Interviewer: The target is the chemotaxis protein CheW from a Clostridiaceae bacterium: MRKYAVFTINKDEFGIEIERINIIERMLEIYKIPNTPEYVEGLTNLRGNVHTVFNLRKRFHLPCPEFTDETKVIIANAHDSVVGLIVDGVREIVKVEDDQFEPMPKELSNIRDRFLSGTVKIGERLILILDIDKVISEPDIPPEKPAKGSKGAKRSKPSGAKKQ

The starting minibinder is: GEEEERRLRREVRRNAELIFGIQFPGRGFEGDLSSERPYKWFKNPKILELFYEAFIEVLKENYEDAHPENKESMKRNLEYSKKRLEEVRRRQ

A model of the two together, with the target as the first chain:
Amino acid sequence: MRKYAVFTINKDEFGIEIERINIIERMLEIYKIPNTPEYVEGLTNLRGNVHTVFNLRKRFHLPCPEFTDETKVIIANAHDSVVGLIVDGVREIVKVEDDQFEPMPKELSNIRDRFLSGTVKIGERLILILDIDKVISEPDIPPEKPAKGSKGAKRSKPSGAKKQ
Amino acid sequence: GEEEERRLRREVRRNAELIFGIQFPGRGFEGDLSSERPYKWFKNPKILELFYEAFIEVLKENYEDAHPENKESMKRNLEYSKKRLEEVRRRQ
């Protein structure tokens, strides 16, 4: 049995394992760091702890309206880092049995799905389980553009920045 | 005290390394320097000062072994970071 905190991005519900979460805060002041992908919102200082903050709407290539009073920052463990995730809102904690979990298929149809480890169905609700490590490690996916004609642009294999 | 200062520097350095890895993932990637958002200064800009100090160190340490496609962008980032560090120090 696993517990997930449920949060929202756009019209969808997402889950993150509760043991990954350190704290959930209202929107924080963030220093923008230039020359980073748009989904890197910047740095924040939370009570003497410095965190890099990621904007999940931008990571998913979704429109990013102005933040609201419902906007939250989830401070969570990802790889060897503690990071912030900007989300539209946080709802509740749900308990999930292992047989309710469906892993993601190998072939993914959209950008959002690259950052999921699977899905959970609870009644009529579909909760998309975030793989926070992928939010950090996956390369930036260029925005979709009109066809360029050739298929010469190759992305070599997985190049997670896993240097020592 | 000084112990807390050293801890803060290590934390900031870890974040600078994370951002460096995002910007320069080891296979040619050029960031967009023209894409800046407005931001508010924190009441205490110490974090920005420490960040640029650390990021400059990370850029220098990784320059010789960097993927050739990253080297020009790293040079531009180094110069930019030095300028930002000077600006942040003046505002203190």
């Amino acid at each position: 049995m696993r517990k997930y905190a449920v949060f929202t991005i756009n019209k969808d519900e997402f889950g993150i394992e509760i043991e990954r979460i350190n704290i959930i805060e209202r929107m924080l002041e963030i220093y923008k760091i230039p020359n980073t992908p748009e989904y890197v919102e910047g740095l924040t200082n939370l009570r003497g702890n410095v965190h890099t903050v990621f904007n999940l709407r931008k990571r998913f290539h979704l429109p990013c309206p102005e933040f609201t009073d419902e906007t939250k920052v989830i401070i969570a463990n990802a790889h060897d880092s503690v990071v912030g995730l900007i989300v539209d809102g946080v709802r509740e904690i749900v308990k999930v049995e292992d047989d309710q979990f469906e892993p993601m298929p190998k072939e993914l149809s959209n950008i959002r799905d690259r950052f999921l480890s699977g899905t959970v169905k609870i009644g009529e609700r579909l909760i998309l389980i975030l793989d926070i490590d992928k939010v950090i490690s996956e390369p930036d996916i260029p925005p979709e553009k009109p066809a360029k004609g050739s298929k010469g642009a190759k992305r070599s294999k997985p190049s997670g920045a896993k240097k020592q | 005290g000084e112990e807390e200062e050293r801890r803060l520097r290590r934390e900031v350095r870890r974040n600078a390394e994370l951002i460096f890895g995002i910007q320069f993932p080891g296979r040619g990637f050029e960031g967009d320097l023209s894409s800046e958002r407005p931001y508010k200064w924190f009441k205490n800009p110490k974090i920005l000062e420490l960040f640029y100090e650390a990021f400059i160190e990370v850029l220098k340490e990784n320059y010789e072994d960097a993927h050739p496609e990253n080297k020009e962008s790293m040079k531009r980032n180094l110069e930019y970071s030095k300028k930002r560090l000077e600006e942040v120090r003046r505002r203190q």

Designer: All the structures and binding effects here come from computation, not measurement.

Interviewer: Would the binder's Phe51 to Tyr variant outcompete the starting design?

Designer: Yes, it is predicted to, and it becomes the running best. Either ring on helix 2 rests against target Ile33 and Leu43, so these contacts don't explain the gain. The pose shifts, though, bringing binder Arg37 against target Lys32 and binder Tyr80 against target Asn35.

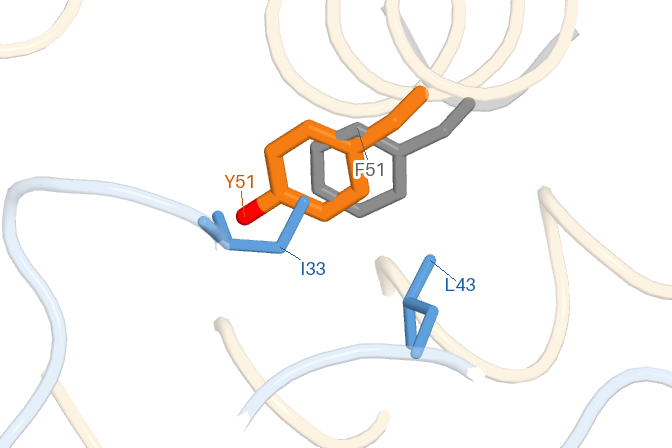
Phe51 to Tyr, with the old side chain gray, the new one orange, and target Ile33 and Leu43 blue. Dashes in these pictures mark polar contacts in a single prediction; the text goes by what most predictions agree on, which may be fewer bonds.

Interviewer: Gain, loss or no change from Tyr80 to Trp?

Designer: Essentially no predicted change, so tyrosine stays. On helix 3, it touches target Pro34 and Asn35, while the larger tryptophan keeps only Asn35.

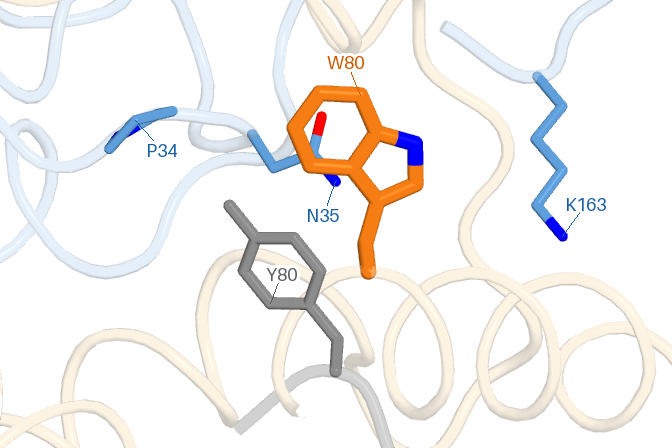
Tyr80 to Trp, with target Pro34 and Asn35.

Interviewer: Before I order Arg7 to Met, does it hurt binding?

Designer: Yes, predicted binding suffers badly. This helix 1 arginine hydrogen-bonds to target Asn49 and the backbone of Gly48. Methionine's side chain cannot donate such bonds, which may be why the variant has no reliable pose.

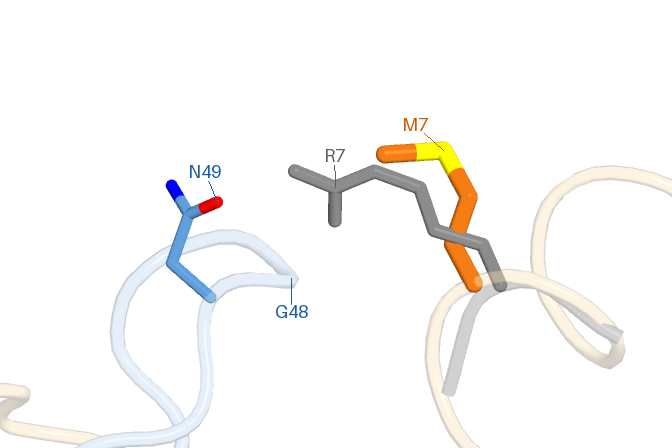
Arg7 to Met, overlaid on the earlier pose with target Gly48 and Asn49.

Interviewer: Is binding lost with Glu11 to Asp, Lys43 to Asn and Tyr52 to Arg?

Designer: Yes, modelled binding declines sharply, and the placement becomes uncertain. Binder Glu11 touches target Val50 and bonds to its backbone, while the other two only graze target Glu29 and Pro34. No single replacement can be blamed.

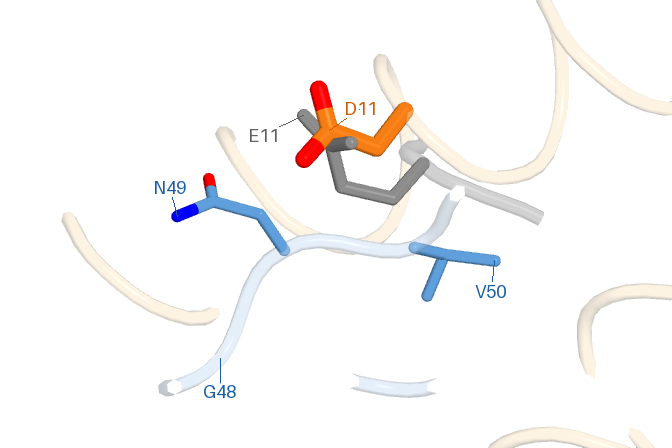
Glu11 to Asp, with target Gly48, Asn49 and Val50.

Interviewer: Would Gln23 to Leu outcompete the running best?

Designer: Yes, by a wide predicted margin, so it is carried forward. This helix 1 position trades a hydrogen bond to target Asn35's backbone for contact with target Pro37. Leucine plausibly suits that nonpolar ring, and burying it carries little cost in shedding water. The pose shifts too, giving up contacts elsewhere with target Lys32, Pro34 and Asn35.

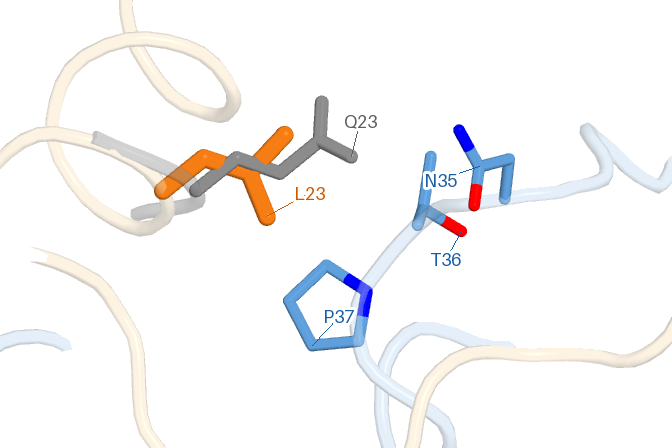
Gln23 to Leu, with target Asn35, Thr36 and Pro37.

Interviewer: Gain, loss or no change from Ile22 to Tyr, Leu33 to Val and Ser34 to Leu?

Designer: A large predicted loss, without a dependable pose. Binder Ile22 sits against target Phe54 and Ile136, where tyrosine may be too bulky. In the binder's loop, Leu33 touches target Thr36, and binder Ser34 bonds to the target backbone at Asn35 and Thr36. Any of these could matter.

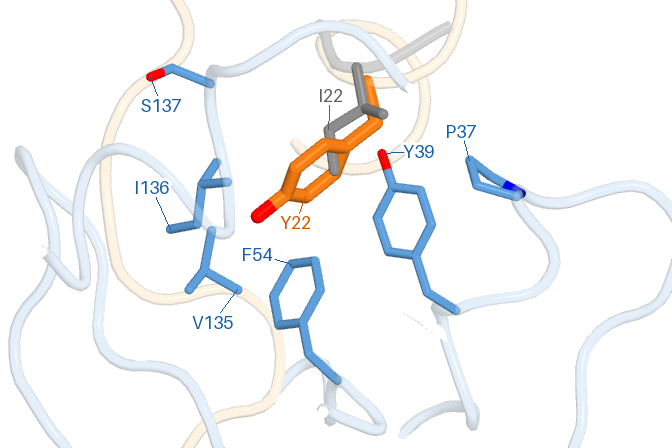
Ile22 to Tyr, overlaid on the earlier pose with target Pro37, Phe54 and Ile136.

Interviewer: Before I order Asn15 to Leu, Asp32 to Pro and Asn44 to Asp, do they hurt binding?

Designer: Yes, the prediction is far worse, with no clear placement. Binder Asn15, on helix 1, hydrogen-bonds to target Val50 and Thr52, which leucine's side chain cannot do. Binder Asp32 pairs backbones with target Glu38, and proline might disturb that. Binder Asn44 only brushes target Tyr31.

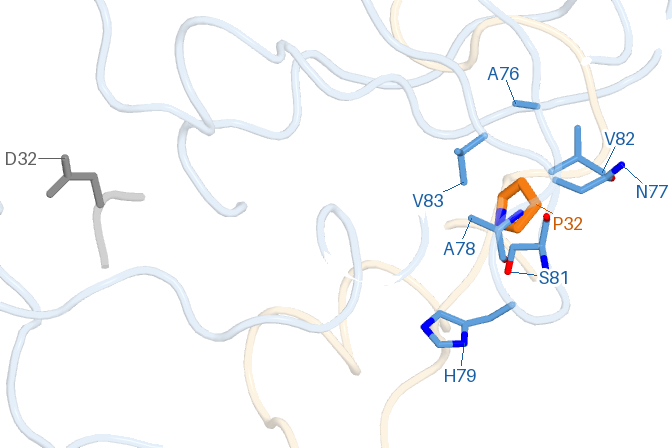
Asp32 to Pro, overlaid on the earlier pose with target Asn77, His79 and Ser81.

Interviewer: Is binding lost with Asn15 to Leu, Leu18 to Asn and Glu30 to Asp?

Designer: Yes, computed binding falls steeply, and no trustworthy pose emerges. Binder Leu18 leans on target Thr52, while binder Glu30 is peripheral. Losing Asn15 again suggests its bonds matter, though neither variant isolates it.

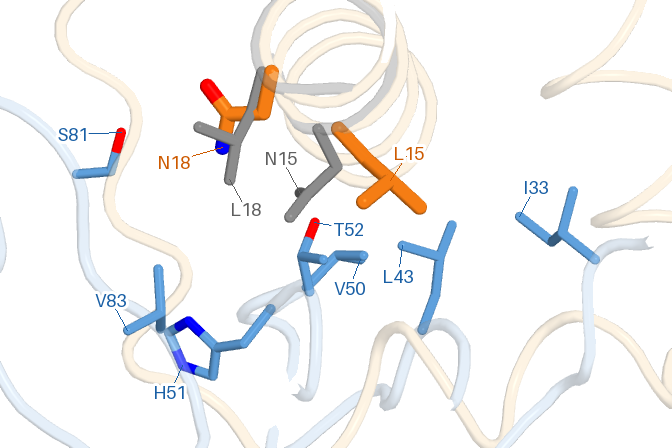
Asn15 to Leu and Leu18 to Asn, overlaid on the earlier pose with target Val50, His51 and Thr52.

Interviewer: Would Trp41 to Tyr outcompete the running best?

Designer: Plausibly not; they are predicted to be evenly matched, so it isn't adopted here. The loop tryptophan has no lasting contact, and tyrosine reaches target Lys32 without evident benefit.

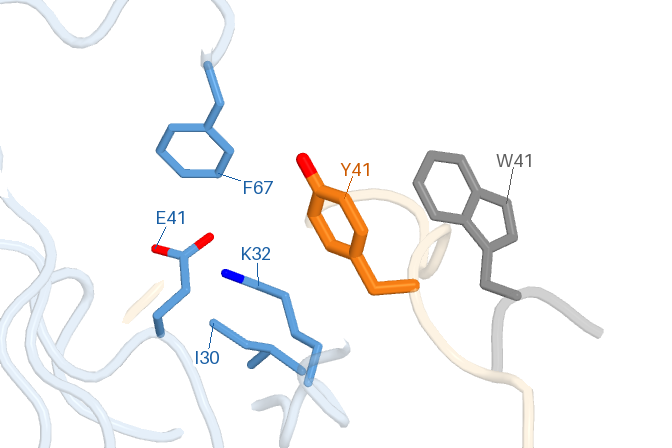
Trp41 to Tyr, with target Lys32, Glu41 and Phe67.

Interviewer: Gain, loss or no change from Arg7 to Lys, Leu18 to Val and Ser34 to Arg?

Designer: A large computed loss, in a shifted pose. Lysine keeps the bond to target Asn49 but not Gly48. Valine hardly reaches target Thr52, which binder Ile19 also leaves. The new arginine forms a salt bridge with target Glu38, but serine's backbone bonds are gone. The bridge apparently cannot cover these losses.

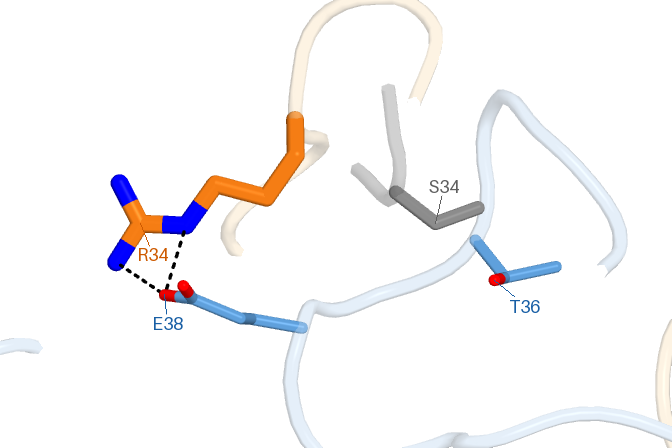
Ser34 to Arg, with target Thr36 and Glu38.

Interviewer: Before I order Glu11 to Asp, Ser34 to Asn and Tyr80 to Leu, do they hurt binding?

Designer: Yes, binding is expected to suffer. Aspartate and leucine preserve the contacts with target Val50 and Asn35, respectively. Asparagine adds bonds to the target backbone at Pro37 and Val40 but loses those to Asn35. That rearrangement is a possible cause.

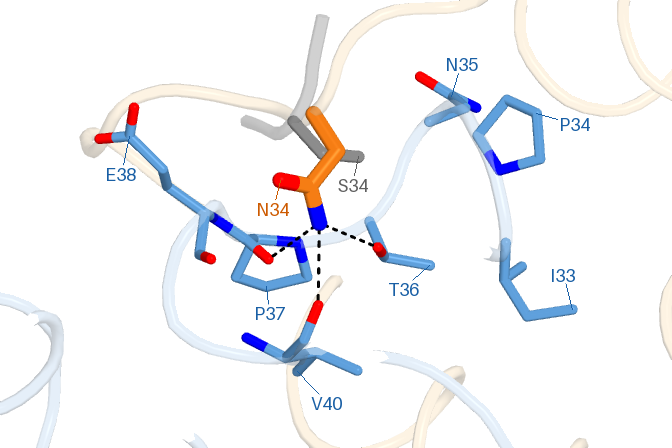
Ser34 to Asn, with target Asn35, Thr36, Pro37 and Val40.

Interviewer: Is binding lost with Glu11 to Pro?

Designer: Yes, predicted binding declines. Proline still touches target Val50 but loses the hydrogen bond, and binder Arg7 releases target Asn49. Lacking a backbone NH, proline may also strain helix 1.

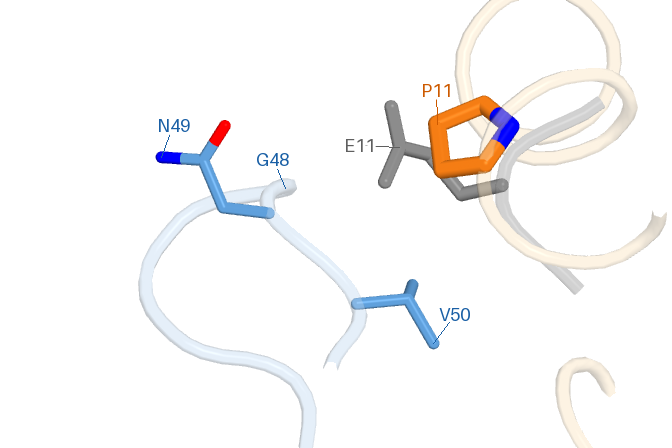
Glu11 to Pro, with target Gly48, Asn49 and Val50.

Interviewer: Would Arg27 to Lys, Ser34 to Leu and Tyr51 to Phe outcompete the running best?

Designer: No, that variant is predicted to lose heavily. Position 27 has no stable contact either way, and phenylalanine touches target Ile33 and Leu43. Leucine rests on target Asn35 without serine's backbone bonds. Both that loss and undoing the earlier tyrosine replacement may contribute.

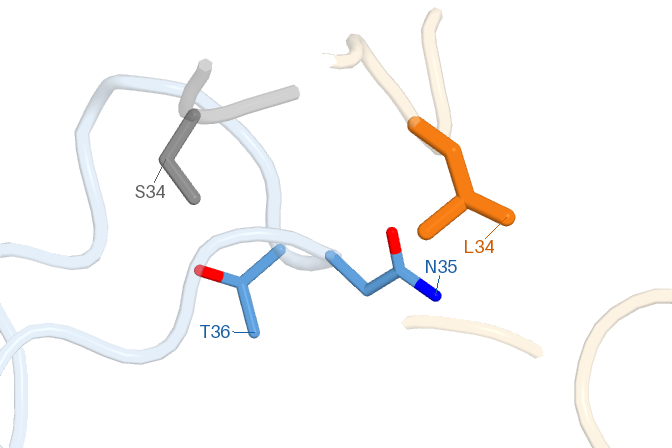
Ser34 to Leu, with target Asn35 and Thr36.

Interviewer: Gain, loss or no change from Ile47 to Val, Tyr52 to Asn and Asn77 to Trp?

Designer: A large modelled loss. On helix 2, valine loses isoleucine's contact with target Tyr31 and Leu43, and position 52 loses its faint contacts. Tryptophan settles on target Asn35, but the pose shifts and binder Leu23 leaves target Pro37. Thinner nonpolar packing may be responsible.

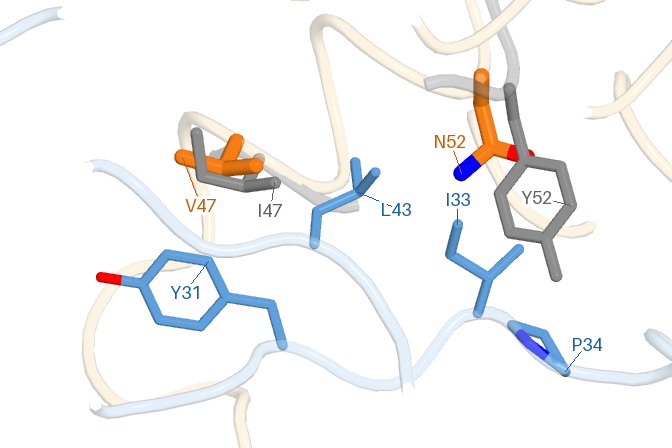
Ile47 to Val and Tyr52 to Asn, with target Tyr31, Ile33, Pro34 and Leu43.

Interviewer: Before I order Gly31 to Arg, does it hurt binding?

Designer: Yes, predicted binding suffers. Glycine skims target Asp140 and Pro158, while arginine finds no steady partner and the pose moves. Perhaps this loop needs glycine's flexibility; the contacts explain little.

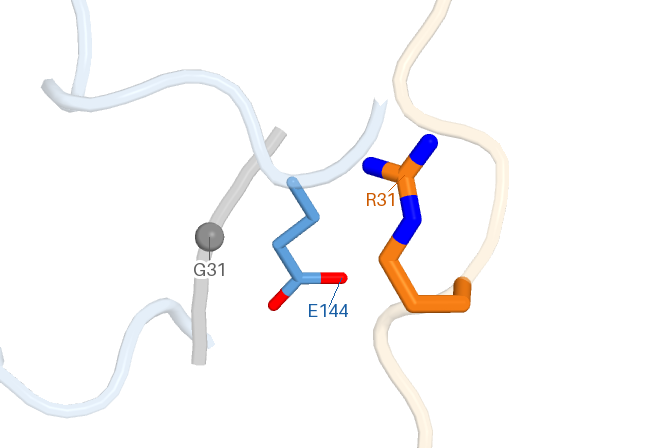
Gly31 to Arg, with target Glu144.

Interviewer: Is binding lost with Tyr51 to Arg?

Designer: Yes, computed binding drops sharply. The binder takes a different pose, exchanging the ring's contact with target Ile33 for a salt bridge to target Glu29. This position seems to prefer an aromatic ring against nonpolar surface.

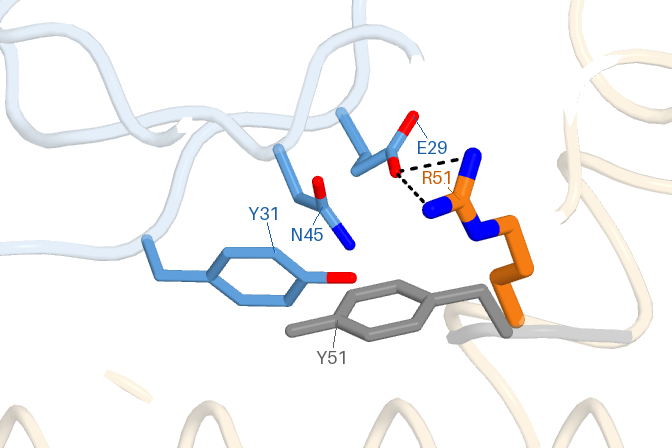
Tyr51 to Arg, with target Glu29, Tyr31 and Asn45.

Interviewer: Would Phe42 to Met outcompete the running best?

Designer: Plausibly not; the predictions are about level, so phenylalanine stays. This loop position loses contact with target Lys32, while binder Leu33 picks up target Asn35, possibly compensating.

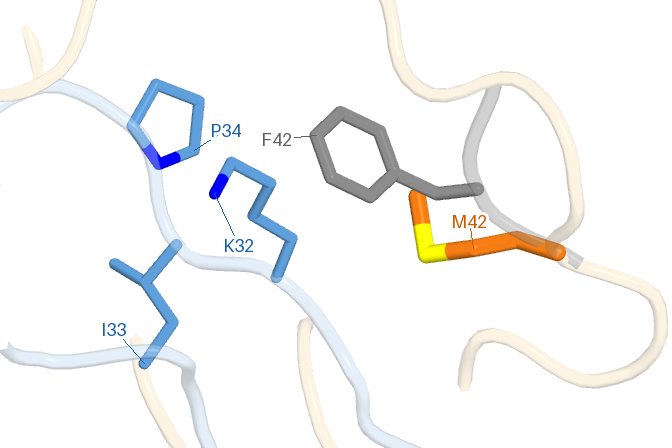
Phe42 to Met, with target Lys32, Ile33 and Pro34.

Interviewer: Gain, loss or no change from Glu11 to Ser, Trp41 to Tyr and Leu48 to Tyr?

Designer: A predicted gain, and all three are kept. Serine preserves the contacts with target Val50, and position 41 has no steady partner. On helix 2, where leucine made only glancing contact, Tyr48 lies against target Tyr31, Lys32 and Ile33 and bonds to Lys32's backbone. That could explain the gain, but the pose also shifts and the replacements come together.

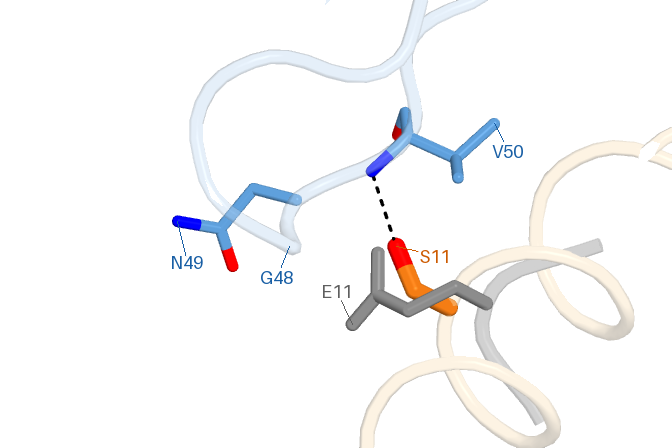
Glu11 to Ser, with target Gly48, Asn49 and Val50.

Interviewer: Which design is best overall?

Designer: That last variant, predicted to bind far better than the start. It carries Glu11 to Ser, Gln23 to Leu, Trp41 to Tyr, Leu48 to Tyr and Phe51 to Tyr: GEEEERRLRRSVRRNAELIFGILFPGRGFEGDLSSERPYKYFKNPKIYELYYEAFIEVLKENYEDAHPENKESMKRNLEYSKKRLEEVRRRQ

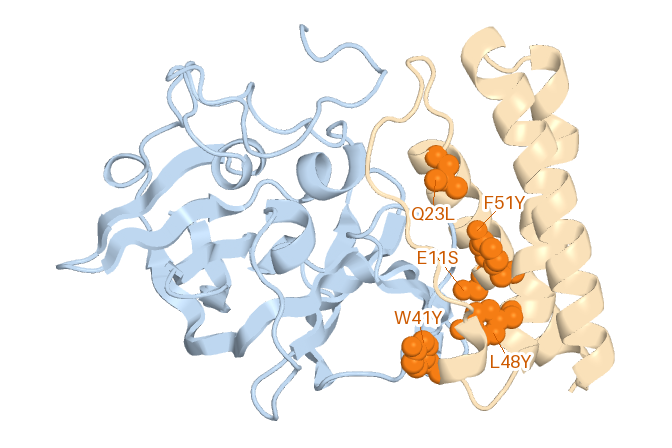
The final complex, with the target pale blue, the binder pale orange and the changed side chains as orange spheres.

Interviewer: What does this target want from a binder?

Designer: The predictions favor hydrogen bonds to its exposed backbone, surrounded by nonpolar packing. On helix 1, that means Asn15 facing target Val50 and Thr52, a polar residue at 11, and nonpolar Leu18 and Ile22 near target Ile136 and Phe54. They also favor binder Arg7 over methionine and Leu23 over glutamine, although neither shows a steady contact in the final pose.

In the binder's loop, they favor small Ser34 along target Asn35 and Thr36. On helix 2, they favor Ile47 and tyrosines at 48 and 51, together covering target Tyr31, Ile33 and Leu43. The evidence for binder positions 15, 18, 22, 34, 47 and 48 comes from combined replacements, so it is less certain.

They disfavor proline at 11, arginine at 31 or 51, and variants with a larger residue at 34. New salt bridges don't appear to make up for lost packing or backbone bonds.